# Designing a minibinder for a nuclear transport factor 2 family protein

The target is a nuclear transport factor 2 family protein from Burkholderiaceae.

Target sequence: MSENVIFVGEDYPAVRRTVEQYVRGLEAADFDMVANCFTADAFYSHGAYDPNLSTTRAEVIGRDNLLDMLKSKRRSRTWVHELQSFTVADGRCYLEGVLRETADGPLVASYVGCGSFDESGKLTRWVAYSSRPPVGAALEAS

Starting binder sequence: SNEELLEEIKKLIKEAGYDVSTDAIAEYIKKYGQKGQEEPLAHAIIKYLEENGVDTVYLLQDISDAIRKYLQ

Here is the predicted structure of the unmutated complex.
Amino acid sequence: MSENVIFVGEDYPAVRRTVEQYVRGLEAADFDMVANCFTADAFYSHGAYDPNLSTTRAEVIGRDNLLDMLKSKRRSRTWVHELQSFTVADGRCYLEGVLRETADGPLVASYVGCGSFDESGKLTRWVAYSSRPPVGAALEAS
Amino acid sequence: SNEELLEEIKKLIKEAGYDVSTDAIAEYIKKYGQKGQEEPLAHAIIKYLEENGVDTVYLLQDISDAIRKYLQ
Repeated sequence: MSENVIFVGEDYPAVRRTVEQYVRGLEAADFDMVANCFTADAFYSHGAYDPNLSTTRAEVIGRDNLLDMLKSKRRSRTWVHELQSFTVADGRCYLEGVLRETADGPLVASYVGCGSFDESGKLTRWVAYSSRPPVGAALEAS
Repeated sequence: SNEELLEEIKKLIKEAGYDVSTDAIAEYIKKYGQKGQEEPLAHAIIKYLEENGVDTVYLLQDISDAIRKYLQ
């Protein structure tokens, strides 16, 4: 995770490494790395980066199905996750941040990921939400 | 060009595994295929695809990128 991430709640290094691997894998389009963050029967659900335009969700059960979906449907992108906070409490984890077109580029959307994990720190559930405009855009327009 | 945009959208839909008529999309490109109309065009295409049972989660970004690339 970036050095500016605010960590809240429990100190759980295994799940921090898992979520870092998840983000790194997505950004590198290394979908084997992404799938390896999950248990064999994990639930994965992701909406579009702009839910005002797309009203569907990508949902799968299982690491193998997640890998197949990502390989067949997700293209390589320059988008980066700028992570702002990560919270761990009672077997749950929460990631908040924004998406940018490039590392120093324009904001695209706000992002929240919500997860559950097992004792090894692998994700048993990951449910992600995006919204537009990104948080802070209204203050900059003024 | 608008012709290049339509061909790219056909390709994206086919690669996502769907067999959906693009005649309506060609009409949306005629109506909205000009600078400053990018969001209405994306919305029309995505709504049509959803009405035809297409999962648009990943396609939205690809279609939006194609619109930016091929509209002048």

All structures and binding outcomes described here are computed predictions, not measurements.

## 1. E15D, L60I and D62E

Binder E15 in helix 1 and D62 in helix 4 form salt bridges with target R75, while binder L60 in helix 4 rests against target Y49, D50, L53 and S54. With E15D, L60I and D62E, predicted binding is weaker, and no reliable pose emerges. Both acids keep their charge but change their reach, which may matter around an arginine. The starting design remains the incumbent, the best so far.

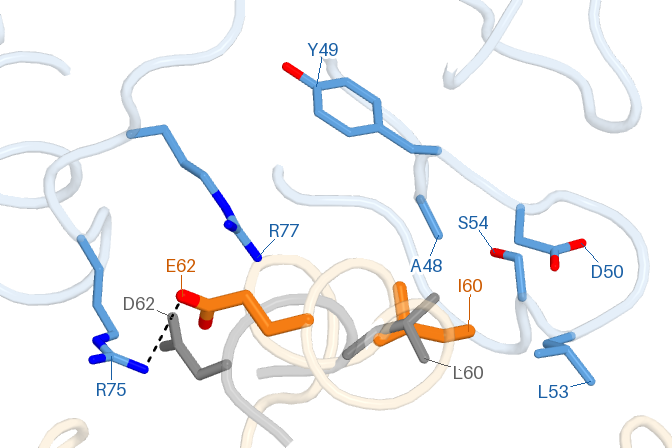
L60I and D62E near target Y49, L53 and R75, with old side chains gray, new ones orange and target residues blue. In every panel, a dashed line is a polar contact in that particular model; the text follows the consensus of the predictions, so the two can differ.

## 2. E15M, D55E and Y58F

Alongside E15M, this variant carries D55E and Y58F. Binder D55, in the loop before helix 4, hydrogen-bonds to target T56 and pairs with K73. Binder Y58, in helix 4, lies against target A58, M69, K73 and R74.

Predicted binding is about the same, so the incumbent stays. Binder M15 packs against target R75, E55 moves to target A58, and F58 adds target H46. New packing may offset the lost salt bridges.

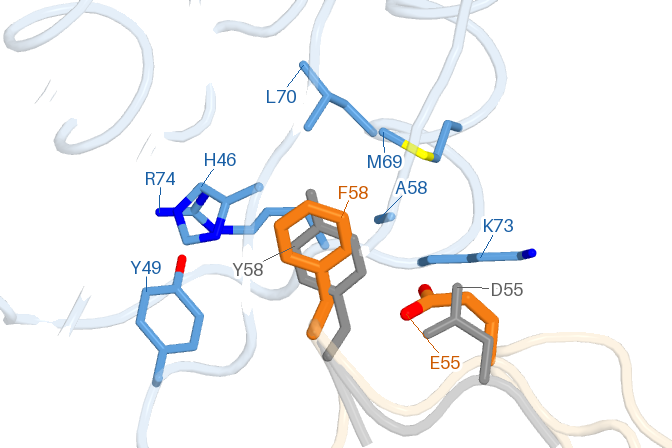
Y58F and D55E with target H46, A58, M69 and K73.

## 3. E15Q, E39D and D62E

Binder E39, in helix 3, touches target L53 and sits near the like charge of target D50. E39D is combined with E15Q and D62E, at the acids holding target R75. The set is predicted to diminish binding greatly and gives no dependable pose. Removing one charge beside the arginine while displacing the other is a possible cause.

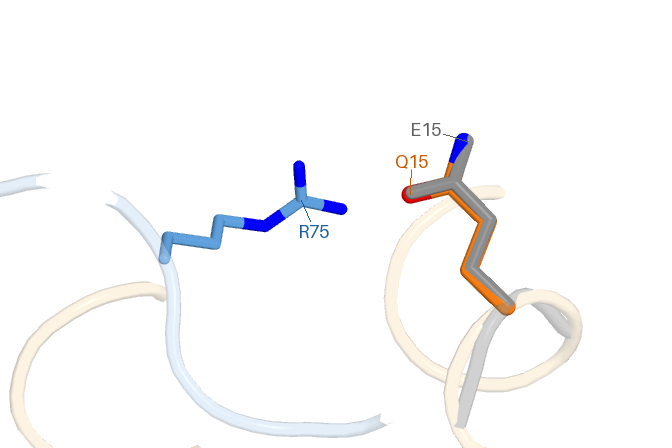
E15Q beside target R75, with the variant laid onto the incumbent's pose.

## 4. Y58F

Y58F alone removes the hydroxyl from the binder ring lying against target A58, M69, K73 and R74. The replacement is predicted to be deleterious, and the binder's placement becomes uncertain. Since variant 2 tolerates it, its effect appears to depend on the accompanying residues.

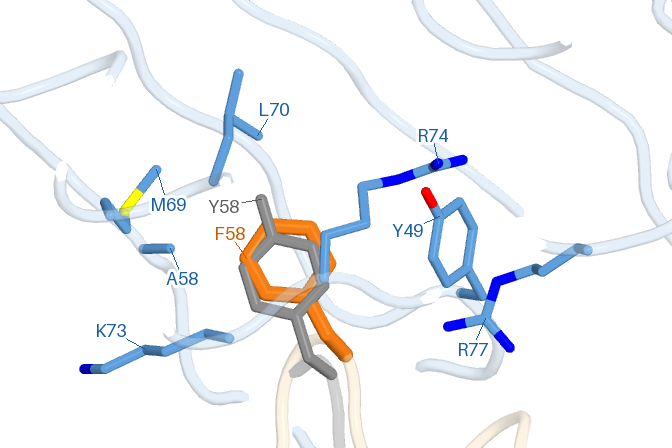
Y58F among target A58, M69, K73 and R74.

## 5. H43K, Y58F and Q61M

Here Y58F joins H43K in helix 3 and Q61M in helix 4. Binder H43 touches target L53, while binder Q61 lies against target Y49, R77 and W79 and hydrogen-bonds to R77.

Predicted binding is stronger, and this variant becomes the incumbent. Binder K43 keeps the L53 contact, F58 adds target H46, and M61 meets target Y49, W79 and R132. Binder A42 and I46 also settle against target L53, and E39 no longer crowds target D50. Flexible, nonpolar methionine plausibly suits the aromatic rings, though no single replacement can be credited.

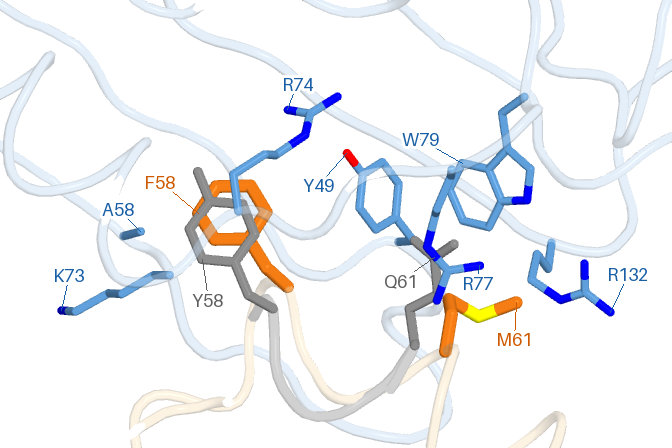
Y58F and Q61M with target Y49, A58, K73, W79 and R132.

## 6. V20I, I46K and F58Y

V20I alters a binder loop residue with no steady target contact. I46K puts a charge in helix 3 where isoleucine covers target L53, and F58Y restores the hydroxyl to the ring touching target H46 and M69.

Together they are predicted to diminish binding. The pose shifts: binder I20 still has no steady partner, K46 only grazes target T55, and Y58 loses target H46. Disturbed packing around target L53, which binder K43 also leaves, may contribute.

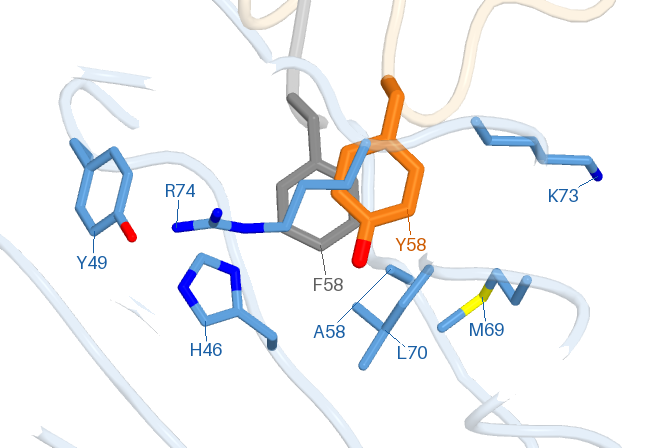
F58Y beside target H46, A58, M69 and K73.

## 7. A42F, K43N and F58W

A42F and K43N change helix 3 residues that touch target L53, while F58W enlarges the binder ring beside target M69 and K73. Predicted binding is much weaker, with no trustworthy pose. Added bulk at already occupied sites could prevent a close fit.

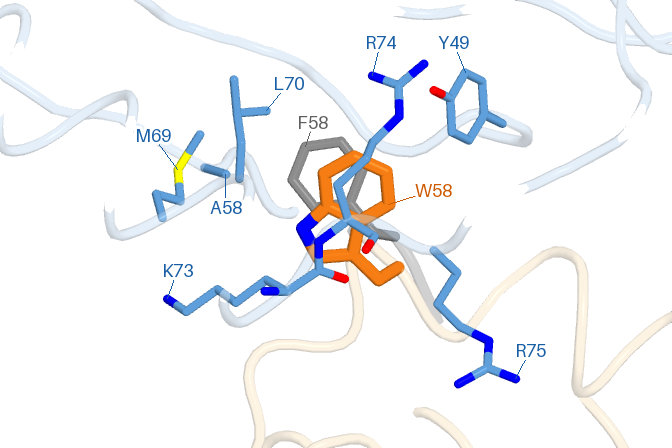
F58W near target M69, K73 and R74, with the variant laid onto the incumbent's pose.

## 8. T56D

Binder T56, in the loop before helix 4, now only brushes target S54 and T56. T56D is predicted to boost binding and is carried forward.

Binder D56 packs against target K73, while neighboring binder D55 gives up its salt bridge to that lysine. Binder V57 and M61 gain target A48, F58 loses target H46, and E50 adds a hydrogen bond to target T56. A short acid near the lysine may seat the loop better, although it forms no clear salt bridge here.

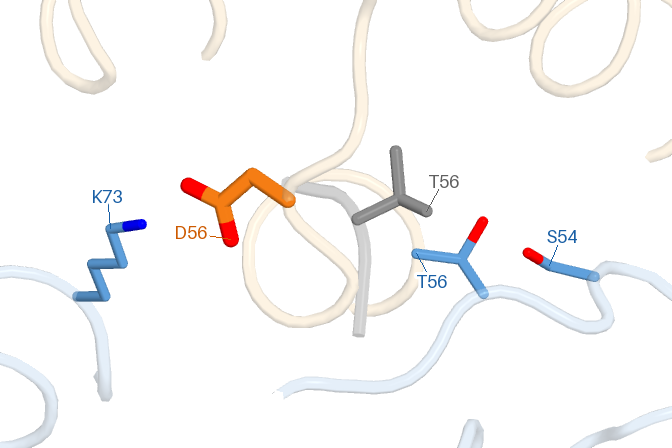
T56D with target S54, T56 and K73.

## 9. D56R, V57Y and D65N

D56R reverses the charge beside target K73. In helix 4, V57Y enlarges a residue fitted against target A48, T56 and A58, and D65N neutralizes an acid paired with target R77 and R132. The combination is predicted to be strongly deleterious and has no settled pose. Repulsion, crowding and lost salt bridges are all candidate causes.

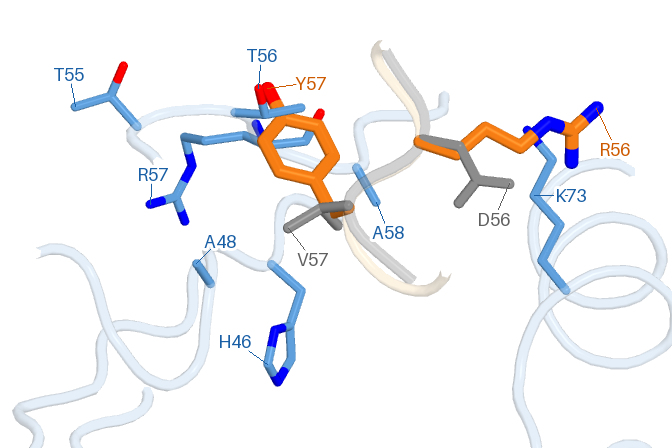
V57Y and D56R near target A48, A58 and K73, with the variant laid onto the incumbent's pose.

## 10. D65N

On its own, D65N swaps the binder carboxylate between target R77 and R132 for an amide of similar size. Predicted binding becomes far weaker. Binder N65 touches target W79 but loses the salt bridges, and a new one between binder D56 and target K73 does not compensate. In this incumbent, the charge at position 65 seems to be an important anchor.

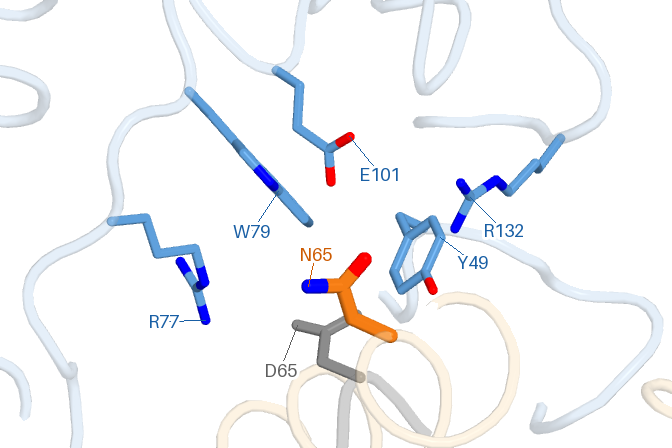
D65N with target R77, W79 and R132.

## 11. A42D, L60Y and D62E

Binder A42 touches target L53, L60 now just skims target S54 and T56, and D62 pairs with target R75 and R77. A42D, L60Y and D62E are predicted to diminish binding sharply, leaving the pose unresolved. A carboxylate pressed against leucine would shed water without gaining a partner, though the other replacements may share responsibility.

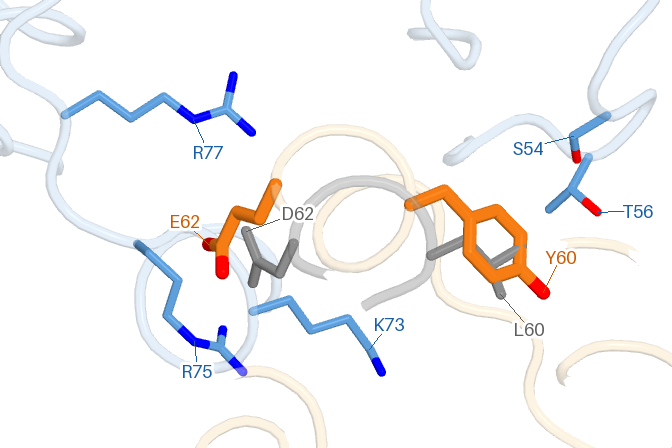
D62E and L60Y with target S54, T56, R75 and R77.

## 12. E15D, K43T and D62E

E15D and D62E again alter the binder acids at target R75, while K43T shortens a side chain covering target L53. Predicted binding is much weaker, and no convincing pose forms. As in variant 1, preserving charge may not preserve salt-bridge geometry.

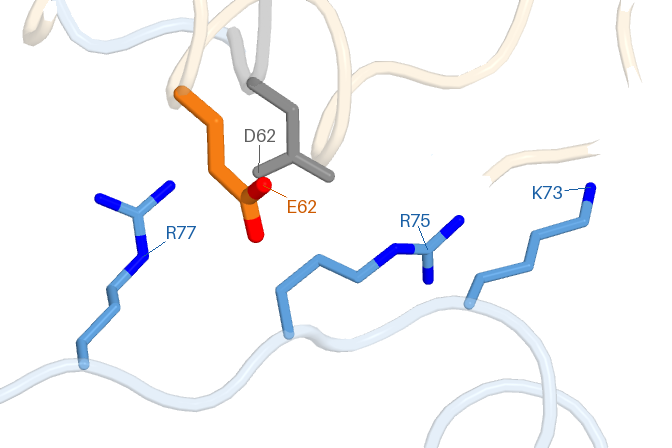
D62E near target K73, R75 and R77.

## 13. K43Q, M61I and D65N

Binder K43 lies on target L53, M61 on target A48 and Y49, and D65 between target R77 and R132. K43Q, M61I and D65N are predicted to be highly deleterious.

Binder Q43 and I61 retain their predecessors' partners, but N65 again trades its salt bridges for target W79, and binder D62 loses its bridge to target R77. Given variant 10, D65N could account for much of the decline.

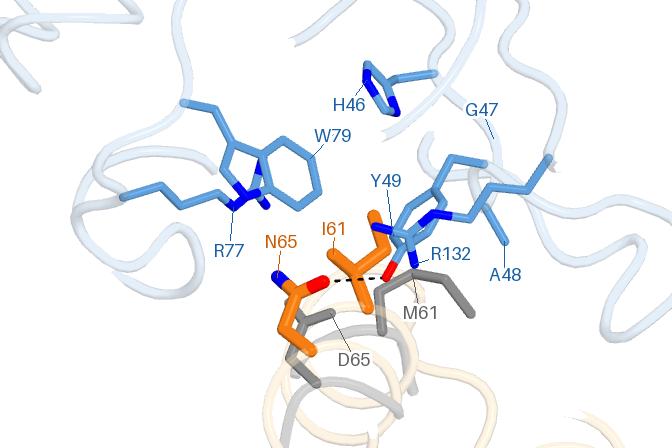
M61I and D65N with target A48, Y49, R77 and W79.

## 14. E15M, K43G and D62E

E15M and D62E change the binder's partners for target R75, and K43G removes a side chain from target L53. Predicted binding is far weaker.

Binder M15 and E62 scarcely reach target R75, G43 hardly meets target L53, and A42 loses that leucine. Binder D65 also parts from target R77. Variant 2 tolerates M15 with D62 intact, suggesting that the cost lies in releasing R75 altogether, uncovering L53, or both.

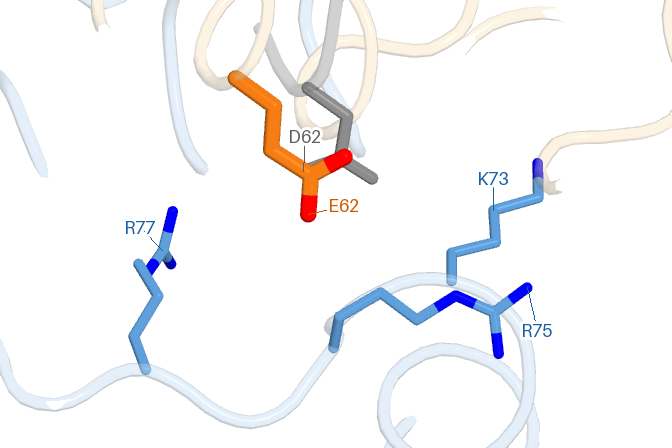
D62E with target K73, R75 and R77.

## 15. D56E

D56E lengthens the binder's loop acid against target K73 by one methylene. This is predicted to diminish binding markedly. Binder E56 still touches the lysine, and binder V57 gains target G47, so the contacts do not explain the result.

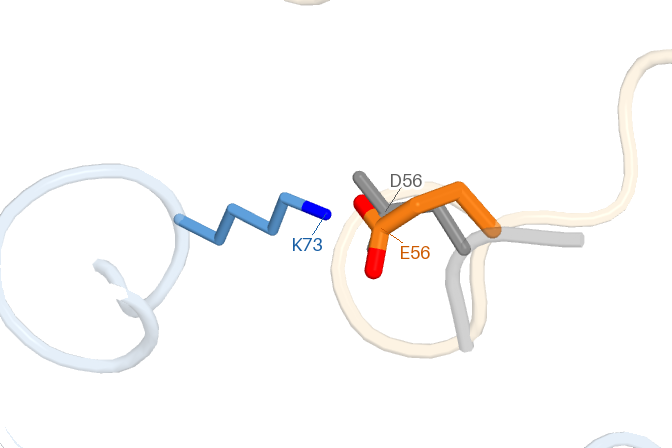
D56E beside target K73.

## 16. E39F, S64A and D65N

Binder E39 in helix 3 only grazes target N52 and L53, and S64 in helix 4 makes marginal contact with L53. E39F and S64A are combined with D65N, at the acid paired with target R77 and R132.

Predicted binding is stronger, and all three replacements enter the incumbent. Binder F39 packs against target N52 and L53, and A64 against target Y49. Binder N65 touches target W79 and makes a backbone hydrogen bond with Y49. Binder R68 switches its salt bridge from target D50 to E101, and F58 gains target L70.

Because D65N alone is predicted to be deleterious, E39F, S64A or both apparently change its setting. Closer nonpolar packing may let the amide find a useful hydrogen bond.

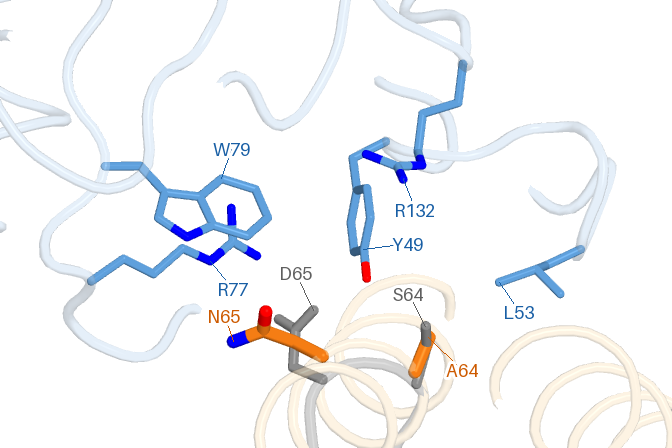
D65N and S64A with target Y49, L53, R77 and W79.

## 17. F39L, D56R and R68K

F39L removes the binder ring from target N52 and L53, D56R places a positive charge by target K73, and R68K shortens the helix 4 residue paired with target E101. The set is predicted to be strongly deleterious and yields no reliable pose. Repulsion from the lysine would also fit variant 9, but D56R is not isolated in either.

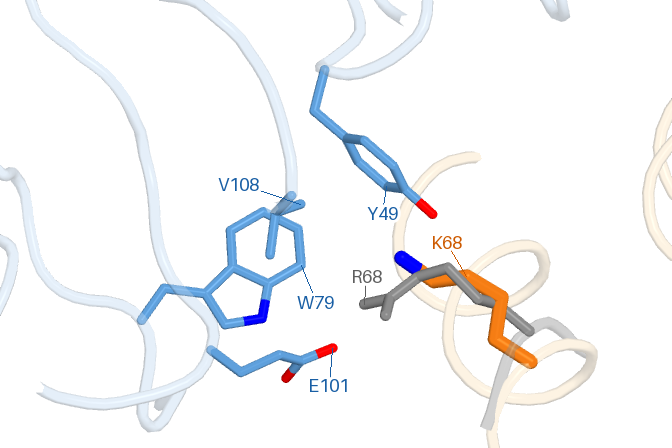
R68K near target W79, E101 and V108, with the variant laid onto the incumbent's pose.

## 18. E15A, V57I and R68V

Binder E15 and R68 pair with target R75 and E101, respectively, while V57 nestles against target A48, T56 and A58. With E15A, V57I and R68V, predicted binding is much weaker and placement is uncertain. Alanine and valine cannot form those salt bridges, and isoleucine may crowd a site that fits valine.

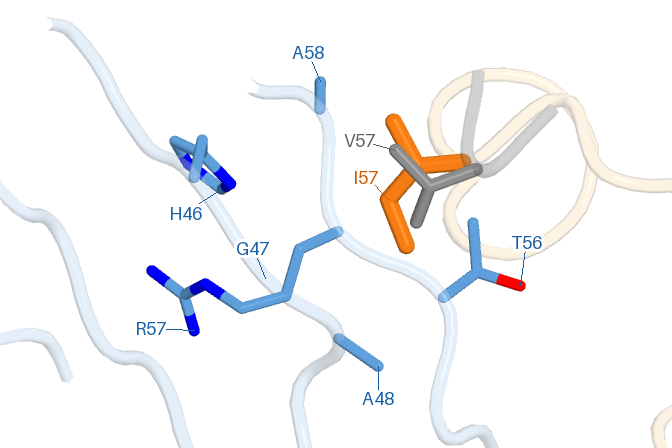
V57I among target A48, T56 and A58.

## 19. E50D, F58K and R68L

Binder E50 in helix 3 hydrogen-bonds to target S54 and T56, F58 lies against target A58, M69, L70, K73 and R74, and R68 pairs with target E101. E50D, F58K and R68L are predicted to diminish binding severely, with no dependable pose. Lysine would bring a positive charge to a partly nonpolar, partly basic patch, while the other replacements sacrifice reach or charge.

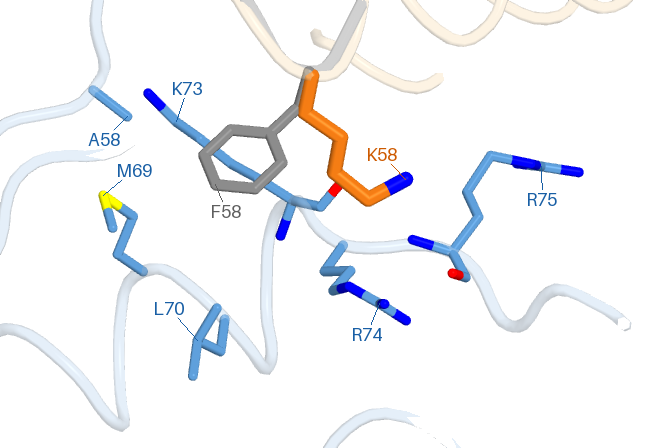
F58K near target M69, L70, K73 and R74, with the variant laid onto the incumbent's pose.

## What the target wants from a binder

Variant 16 is the best design overall, carrying E39F, H43K, T56D, Y58F, Q61M, S64A and D65N. Its modelled interface is confident, and its predicted binding is far stronger than the starting design's.

Final binder sequence: SNEELLEEIKKLIKEAGYDVSTDAIAEYIKKYGQKGQEFPLAKAIIKYLEENGVDDVFLLMDIANAIRKYLQ

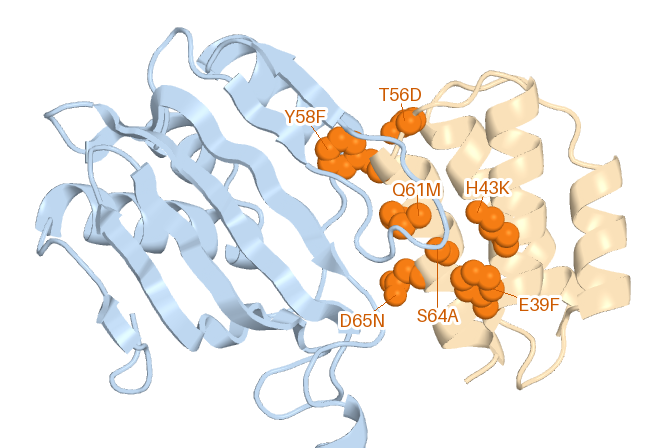
The final complex, with the target pale blue, the binder pale orange and side chains that differ from the start as orange spheres.

The predictions favor nonpolar cover for target L53, supplied by binder F39, A42, I46 and the hydrocarbon stem of K43, which also hydrogen-bonds to the backbone of target N52. Along helix 4, they favor compact V57 at target A48 and A58, aromatic F58 at target M69 and L70, and M61 and small A64 at target Y49. Most of this evidence comes from combined replacements.

Around that packing, the favored design places binder L12, E15 and D62 at target R75, E50 at target S54 and T56, and R68 at target E101. The clearest individual preference is aspartate at binder position 56, beside target K73, over either threonine or glutamate. Binder position 65 depends on context, favoring aspartate until F39 and A64 accompany the asparagine.

The predictions argue against variants that add bulk at binder positions 42, 57 or 58, put positive charges beside target K73, or replace binder R68. They also caution against assuming that aspartate and glutamate are interchangeable: every variant containing D62E is predicted to bind more weakly, although that replacement is never tested alone.